# Shaping a helical minibinder for a YfiR family protein

This site on the YfiR family protein from Brevundimonas sp. poses a problem of mixed chemistry. Small alanines and larger nonpolar side chains lie among several arginines, and a stretch of strand offers backbone groups for hydrogen bonding. A binder has to cover the greasy parts while compensating any polar group that it shields from water.

Target sequence: MRRRSLLLLSMAVLSIAGGPVQARQAAPADAAARAAIIYNFTRFSSWGADRFAAPSSPVVLCVHPQHVLATHLAGFDGRPVGDRTLRVRRTADFDRGCHAAVVGAADANPQTLASLARNGVLTIGDARGFITHGAIGLITVGRQIRFEINNRVARDAGVALSSRLLRLAVVVR

Starting binder, 72 residues: MERFAELREFYSDEDIEAAEEFLEERIRRDGDRLARRALELLRSGQAEQFSELFFEYFPLDFQEFRAERARQ

Predicted starting complex, target first:
């Protein structure tokens, strides 16, 4: 496995200690940065009121429990998203109860991404070419974490992305 | 545990310098307490805590800052 692939393919969780003992997991600083950026994607996204049972219902961010970011993302549970709060749901089964989903490379195939979009899910991932069928792709330019957007996929999922977010994307389709 | 080694493993010197410059400007401009805390974390080599705080509160502002500097 190449080093970048290890970050994508490492389903090993690691958690825990956060020490450098597990060279197979994402570096703690990288995971912390990516999780915080993903949280901010939810803050710059809007879903229709019909996706919520009540005005106070949470925005639900889904992630597989073995995803390399799962532990860092869980630290954002309860943080504000507009007038709502974020609920981080660690689940192997993504459905329309997810407003956003962090999709690992193993699941970032066209059929899965299209199905999530049909269910109104904002898809976020870092697999190569993610925005061919996904909405927001994390990429690295030099050592900077940047992102690309397929705004057609986001709109087809019924998700509006802010103009500020669109302006800062490396590519908008 | 080598805090500065972890910081440098993830962040280039150029990125650290840009982040310091951005945070110093936000402190000077607004007295921003979160920017002050982020700068303290960065300068003490606390890479994970810095990354969480910095990218939680300033990710788009920092990207805008870098974009403006690149045009100059």
């Amino acid at each position: 496995m190449r080093r970048r692939s290890l970050l994508l393919l490492s389903m090993a969780v690691l958690s825990i200690a956060g020490g450098p003992v597990q060279a197979r997991q994402a570096a703690p600083a990288d995971a912390a940065a990516r999780a915080a950026i993903i949280y901010n994607f939810t803050r710059f996204s809007s879903w229709g009121a019909d996706r919520f049972a009540a005005p106070s219902s949470p925005v639900v961010l889904c992630v597989h429990p073995q995803h390399v970011l799962a532990t860092h993302l869980a630290g954002f549970d309860g943080r504000p998203v507009g007038d709502r709060t974020l609920r981080v749901r660690r689940t192997a089964d993504f459905d329309r109860g997810c407003h956003a989903a962090v999709v690992g490379a193993a699941d970032a195939n066209p059929q899965t991404l299209a199905s999530l979009a049909r269910n109104g899910v904002l898809t976020i991932g870092d697999a190569r070419g993610f925005i061919t069928h996904g909405a927001i792709g994390l990429i690295t330019v030099g050592r900077q974490i940047r992102f690309e957007i397929n705004n057609r996929v986001a709109r087809d999922a019924g998700v509006a992305l802010s103009s500020r977010l669109l302006r800062l994307a490396v590519v908008v389709r | 545990m080598e805090r500065f080694a972890e910081l440098r493993e993830f962040y280039s010197d150029e990125d650290i310098e840009a982040a310091e410059e951005f945070l110093e400007e936000r402190i000077r401009r607004d007295g921003d307490r979160l920017a002050r805390r982020a700068l303290e974390l960065l300068r003490s080599g606390q890479a994970e805590q810095f990354s969480e705080l910095f990218f939680e509160y300033f990710p788009l502002d920092f990207q805008e800052f870098r974009a403006e500097r690149a045009r100059q």

All structures and binding effects here are model predictions, so experiments might show something different. Each trial makes one change to the current lead, meaning the best design so far.

## The C-terminal end of binder helix 4

Trial 1 puts histidine in place of Glu64. Taken alone, this variant is predicted to bind less tightly than the starting design. Glu64 forms a salt bridge with target Arg164 and rests against target Leu168. The variant has no reliable pose, but a mostly neutral histidine would presumably give up that charge pairing. Glu64 stays.

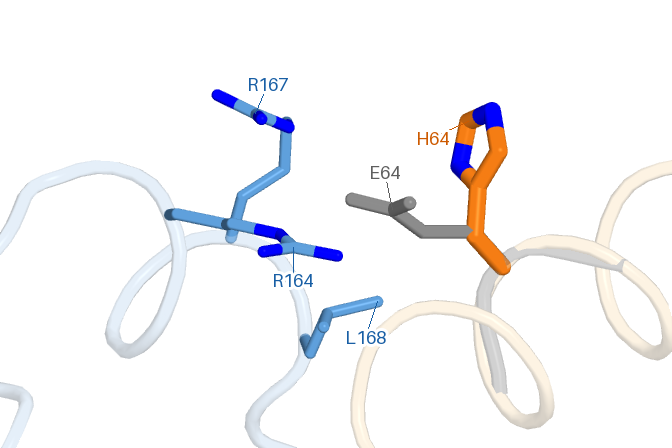
Histidine (orange) in place of Glu64 (gray), overlaid on the earlier pose, with target Arg164, Arg167 and Leu168 in blue. Each close-up shows one of several predicted models, with close polar atoms joined by dashes; the text goes by what most predictions agree on, which may be fewer bonds.

## Binder helix 1, the loop and helix 2

Trial 2 puts alanine in place of Glu6, and when it is introduced, predicted binding weakens. Glu6, in helix 1, only grazes target Pro28 and Ala29, and the variant cannot be placed with confidence. The contacts do not explain the loss.

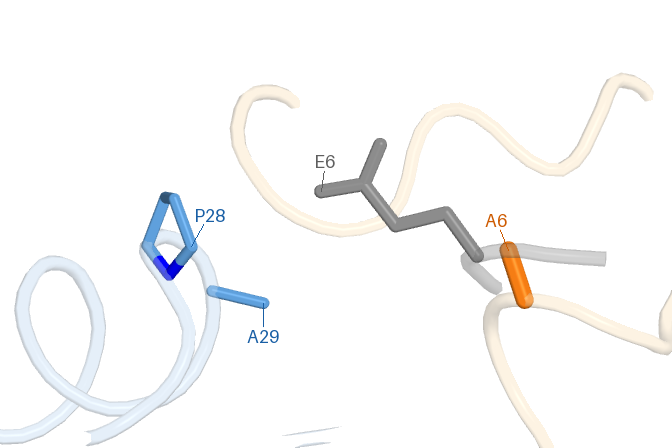
Alanine in place of Glu6, beside target Pro28 and Ala29.

Trial 3 puts tryptophan in place of Glu6, and its computed affinity comes out far behind the current lead. Again the pose is uncertain. Since both a small and a bulky replacement do worse, the glutamate's charge or polarity may matter more than its sparse contacts suggest. Glu6 is retained.

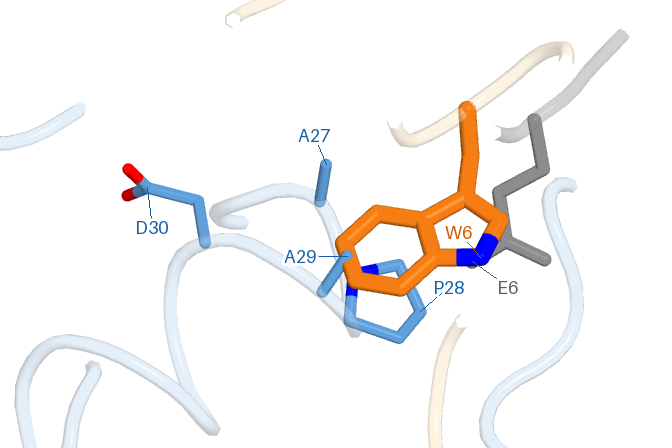
Tryptophan in place of Glu6, overlaid on the earlier pose near target Ala27, Pro28, Ala29 and Asp30.

Trial 4, glycine in place of Ser12, is expected to make a far poorer binder. Ser12 sits in the loop before helix 2 and hardly reaches target Arg143, and the variant yields no dependable pose. One possibility is that glycine loosens a loop that positions the neighboring helices. The serine stays.

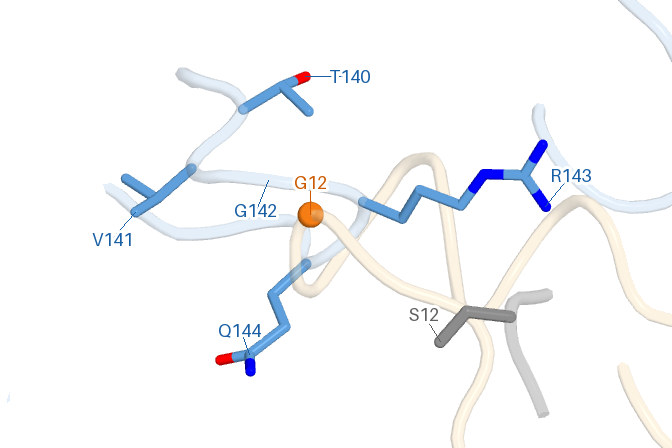
Glycine in place of Ser12, overlaid on the earlier pose beside target Thr140 through Gln144.

Trial 5, tyrosine in place of Asp15, gives a predicted gain in affinity. Asp15, in helix 2, only skims target Arg143 and Gln144. The tyrosine lies against Gln144, and binder Arg66 gains a hydrogen bond to that same residue. The ring probably spans a gap that the short aspartate leaves open. Tyr15 is carried forward.

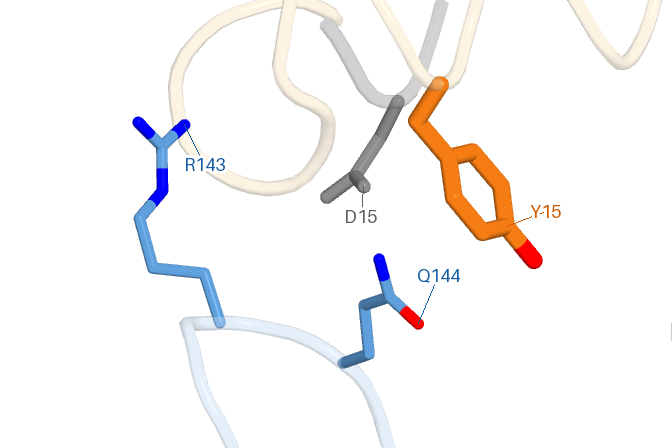
Tyrosine in place of Asp15, with target Arg143 and Gln144.

## The central face of binder helix 4

Trial 6 puts tyrosine in place of Pro59. This variant is predicted to bind far more tightly than the current lead. Proline contacts target Asn40, whereas tyrosine reaches target Ile37 and Phe147 and hydrogen bonds to the backbone of target Ile145. Binder Leu60 also picks up target Leu165.

Tyrosine seems to answer both demands of this spot, with a ring for the nonpolar side chains and a hydroxyl for the strand backbone. Removing proline may also relax the helix, though the trial cannot separate these effects. Tyr59 joins the current lead.

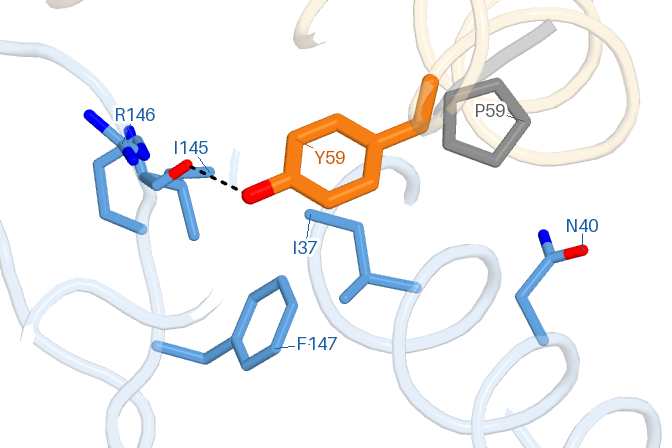
Tyrosine in place of Pro59, with target Ile37, Asn40, Ile145, Arg146 and Phe147.

Trial 7 introduces histidine in place of Phe55, and modelled binding improves. Both residues sit against target Ala33 and Ile37 and make a backbone hydrogen bond to target Asn40, so the contacts do not account for the difference. A smaller, more polar ring may simply fit better here. His55 is carried forward.

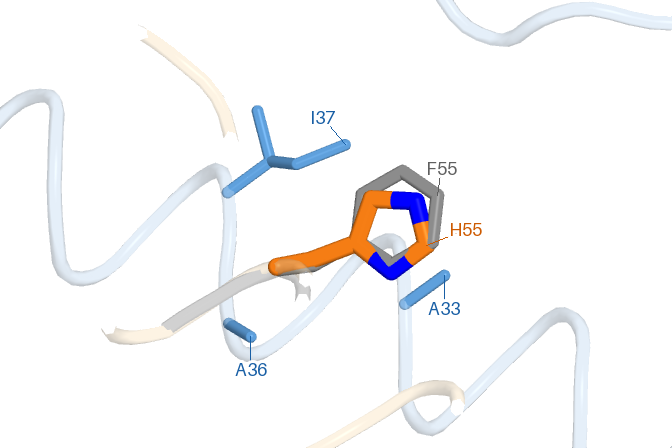
Histidine in place of Phe55, with target Ala33, Ala36 and Ile37.

Trial 8 puts lysine in place of Leu60, and predicted affinity falls far behind the current lead. Leu60 nestles among target Phe44, Arg164, Leu165 and Leu168, a largely hydrophobic patch. The variant has no trustworthy pose. Burying a positive charge there, next to an arginine, is likely to be costly.

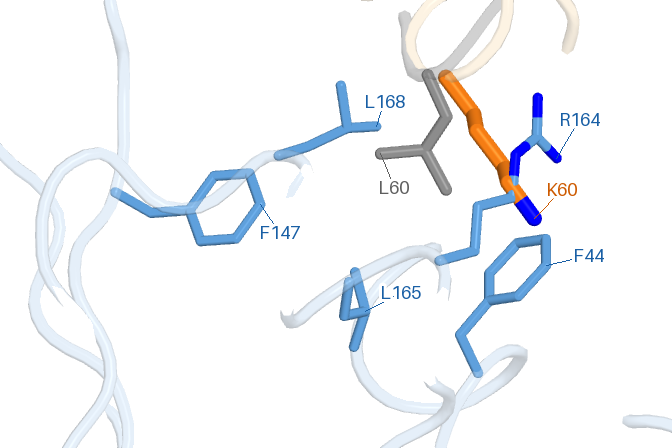
Lysine in place of Leu60, overlaid on the earlier pose among target Phe44, Phe147, Arg164, Leu165 and Leu168.

Trial 9, glutamate in place of Leu60, is also predicted to make a far poorer binder, again without a convincing pose. Glutamate could in principle pair with target Arg164, so repulsion alone cannot explain both results. More likely, this patch needs nonpolar cover and tolerates neither charge. Leu60 stays.

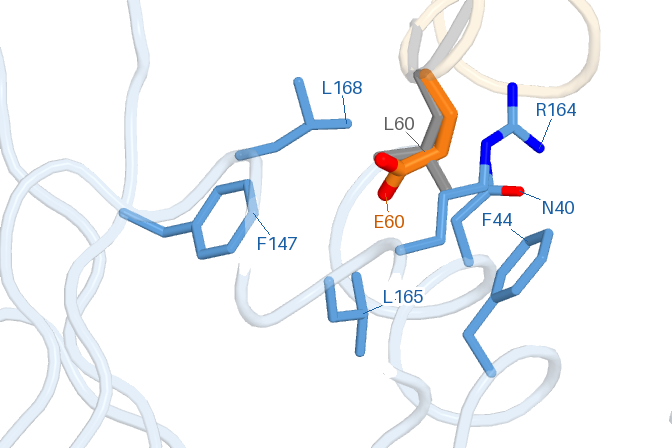
Glutamate in place of Leu60, overlaid on the earlier pose near target Phe44, Arg164, Leu165 and Leu168.

Trial 10, leucine in place of Gln63, brings essentially no change in computed affinity. Glutamine hydrogen bonds to target Arg146 and touches target Leu168, while leucine lies against both. The added packing may offset the lost hydrogen bond, since an arginine's hydrocarbon stem is also a usable surface. The current lead keeps Gln63.

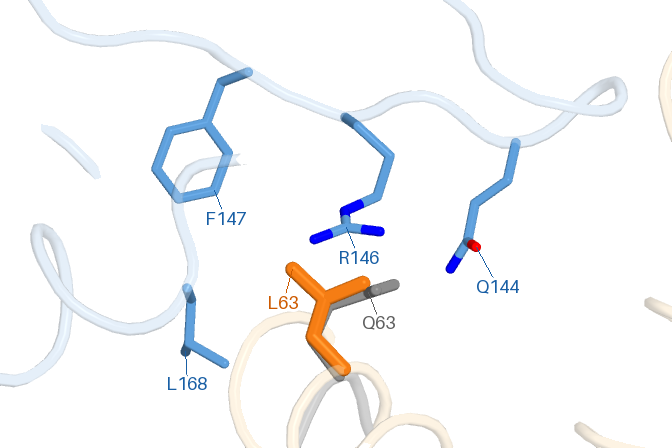
Leucine in place of Gln63, with target Gln144, Arg146, Phe147 and Leu168.

## Around target Arg143

Trial 11 puts threonine in place of Ser12. As modelled, this variant may well bind as tightly as the current lead. Threonine turns a glancing contact with target Arg143 into real packing, to no evident benefit. Set beside the glycine result, this suggests that the loop needs a side chain to restrain it, and that either small hydroxyl residue will do. Ser12 remains.

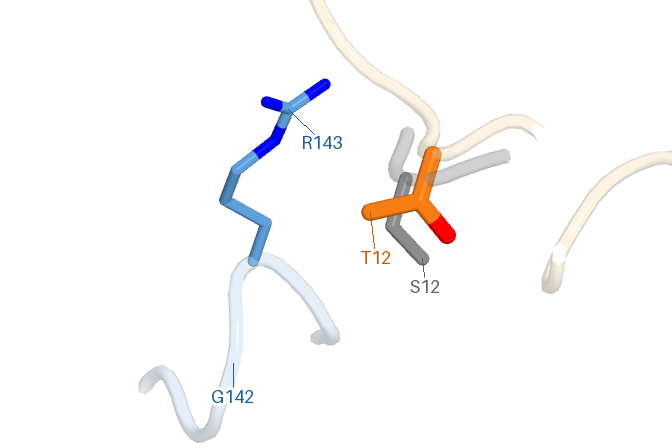
Threonine in place of Ser12, with target Gly142 and Arg143.

Trial 12 introduces arginine in place of Glu9, leaving predicted binding essentially unchanged. In the current lead, this helix 1 glutamate only brushes target Arg143, while the arginine makes a backbone hydrogen bond to it. Tolerance of a full charge reversal suggests that the side chain contributes little. Glu9 is kept.

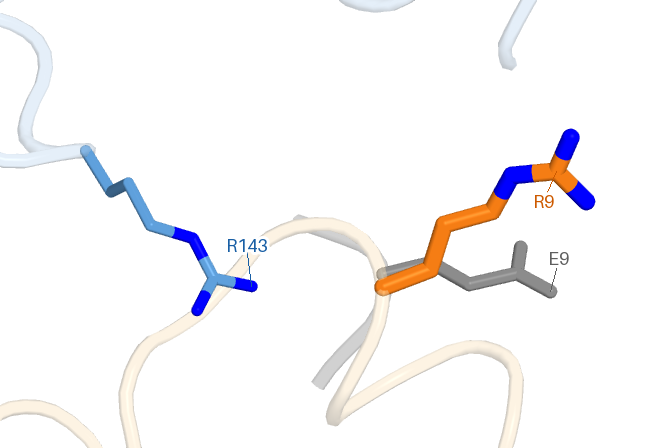
Arginine in place of Glu9, beside target Arg143.

## Binder helix 4 against the target helices

Trial 13 puts tyrosine in place of His55, and its modelled affinity comes out behind the current lead. Tyrosine keeps the contact with target Ala33 and the backbone hydrogen bond to target Asn40, but loses target Ile37. Elsewhere, binder Tyr11 loses its backbone hydrogen bond to target Arg143, and binder Gln63 comes away from target Leu168. The larger ring may shift how the binder sits, which would fit histidine also outperforming phenylalanine. His55 stays.

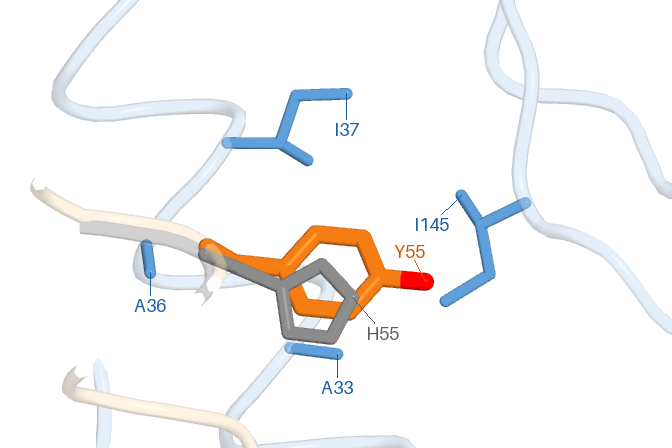
Tyrosine in place of His55, with target Ala33, Ala36, Ile37 and Ile145.

Trial 14, isoleucine in place of Glu52, is predicted to be on par with the current lead. Glutamate leans on target Phe76, and isoleucine contacts target Ala32 instead. This looks like an even trade of one modest contact for another, and Glu52 is retained.

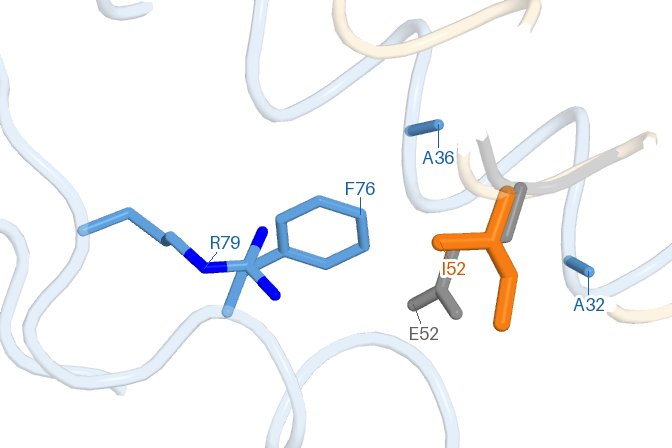
Isoleucine in place of Glu52, with target Ala32, Ala36, Phe76 and Arg79.

Trial 15, isoleucine in place of Leu60, shows no appreciable change in predicted affinity. Isoleucine holds on to target Phe44 and Leu168 while giving up target Arg164 and Leu165. Given the two charged variants, hydrophobic character appears to matter more here than exact branching. Leu60 stays.

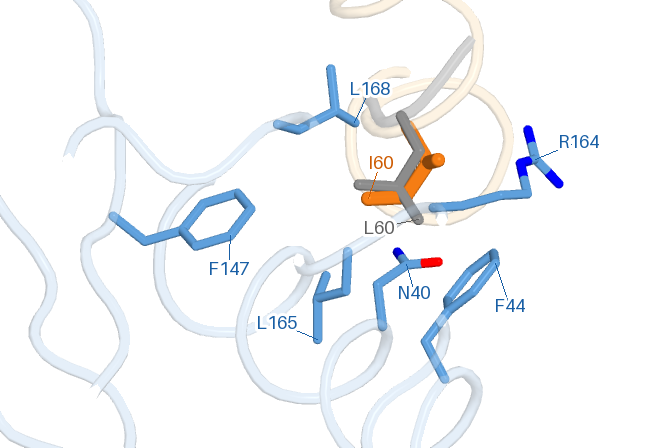
Isoleucine in place of Leu60, with target Phe44, Phe147, Arg164, Leu165 and Leu168.

## The whole interface

The best design overall carries tyrosine in place of Asp15, histidine in place of Phe55 and tyrosine in place of Pro59. It is predicted to bind far better than the start, and its interface is modelled with confidence.

Final sequence: MERFAELREFYSDEYIEAAEEFLEERIRRDGDRLARRALELLRSGQAEQFSELFHEYFYLDFQEFRAERARQ

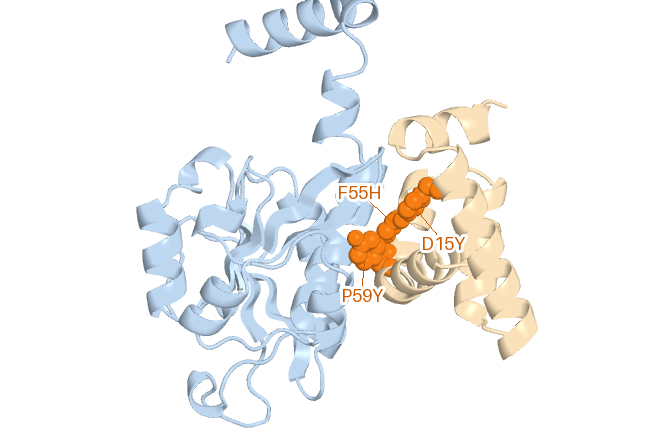
The final complex, with the target pale blue, the binder pale orange and the side chains that differ from the start as orange spheres.

The predictions favor an interface carried by binder helix 4. Position 59 gives the largest gain, with a tyrosine that covers target Ile37 and Phe147 and bonds to the strand backbone. Position 60 needs an aliphatic side chain, either leucine or isoleucine, and position 55 does best with histidine, the smallest ring tried. Around this core, binder Glu56 pairs with target Arg79, and binder Asp61 and Glu64 pair with target Arg164, although only Glu64 is tested. From helix 2, Tyr15 extends the interface to target Gln144.

Binder positions 9, 52 and 63 tolerate the replacements tried, and position 12 accepts serine or threonine. The predictions argue against either charge at 60, tyrosine at 55, histidine at 64, glycine at 12, and alanine or tryptophan at 6. Positions 6 and 12 show that a residue making little contact with the target is not necessarily free to change.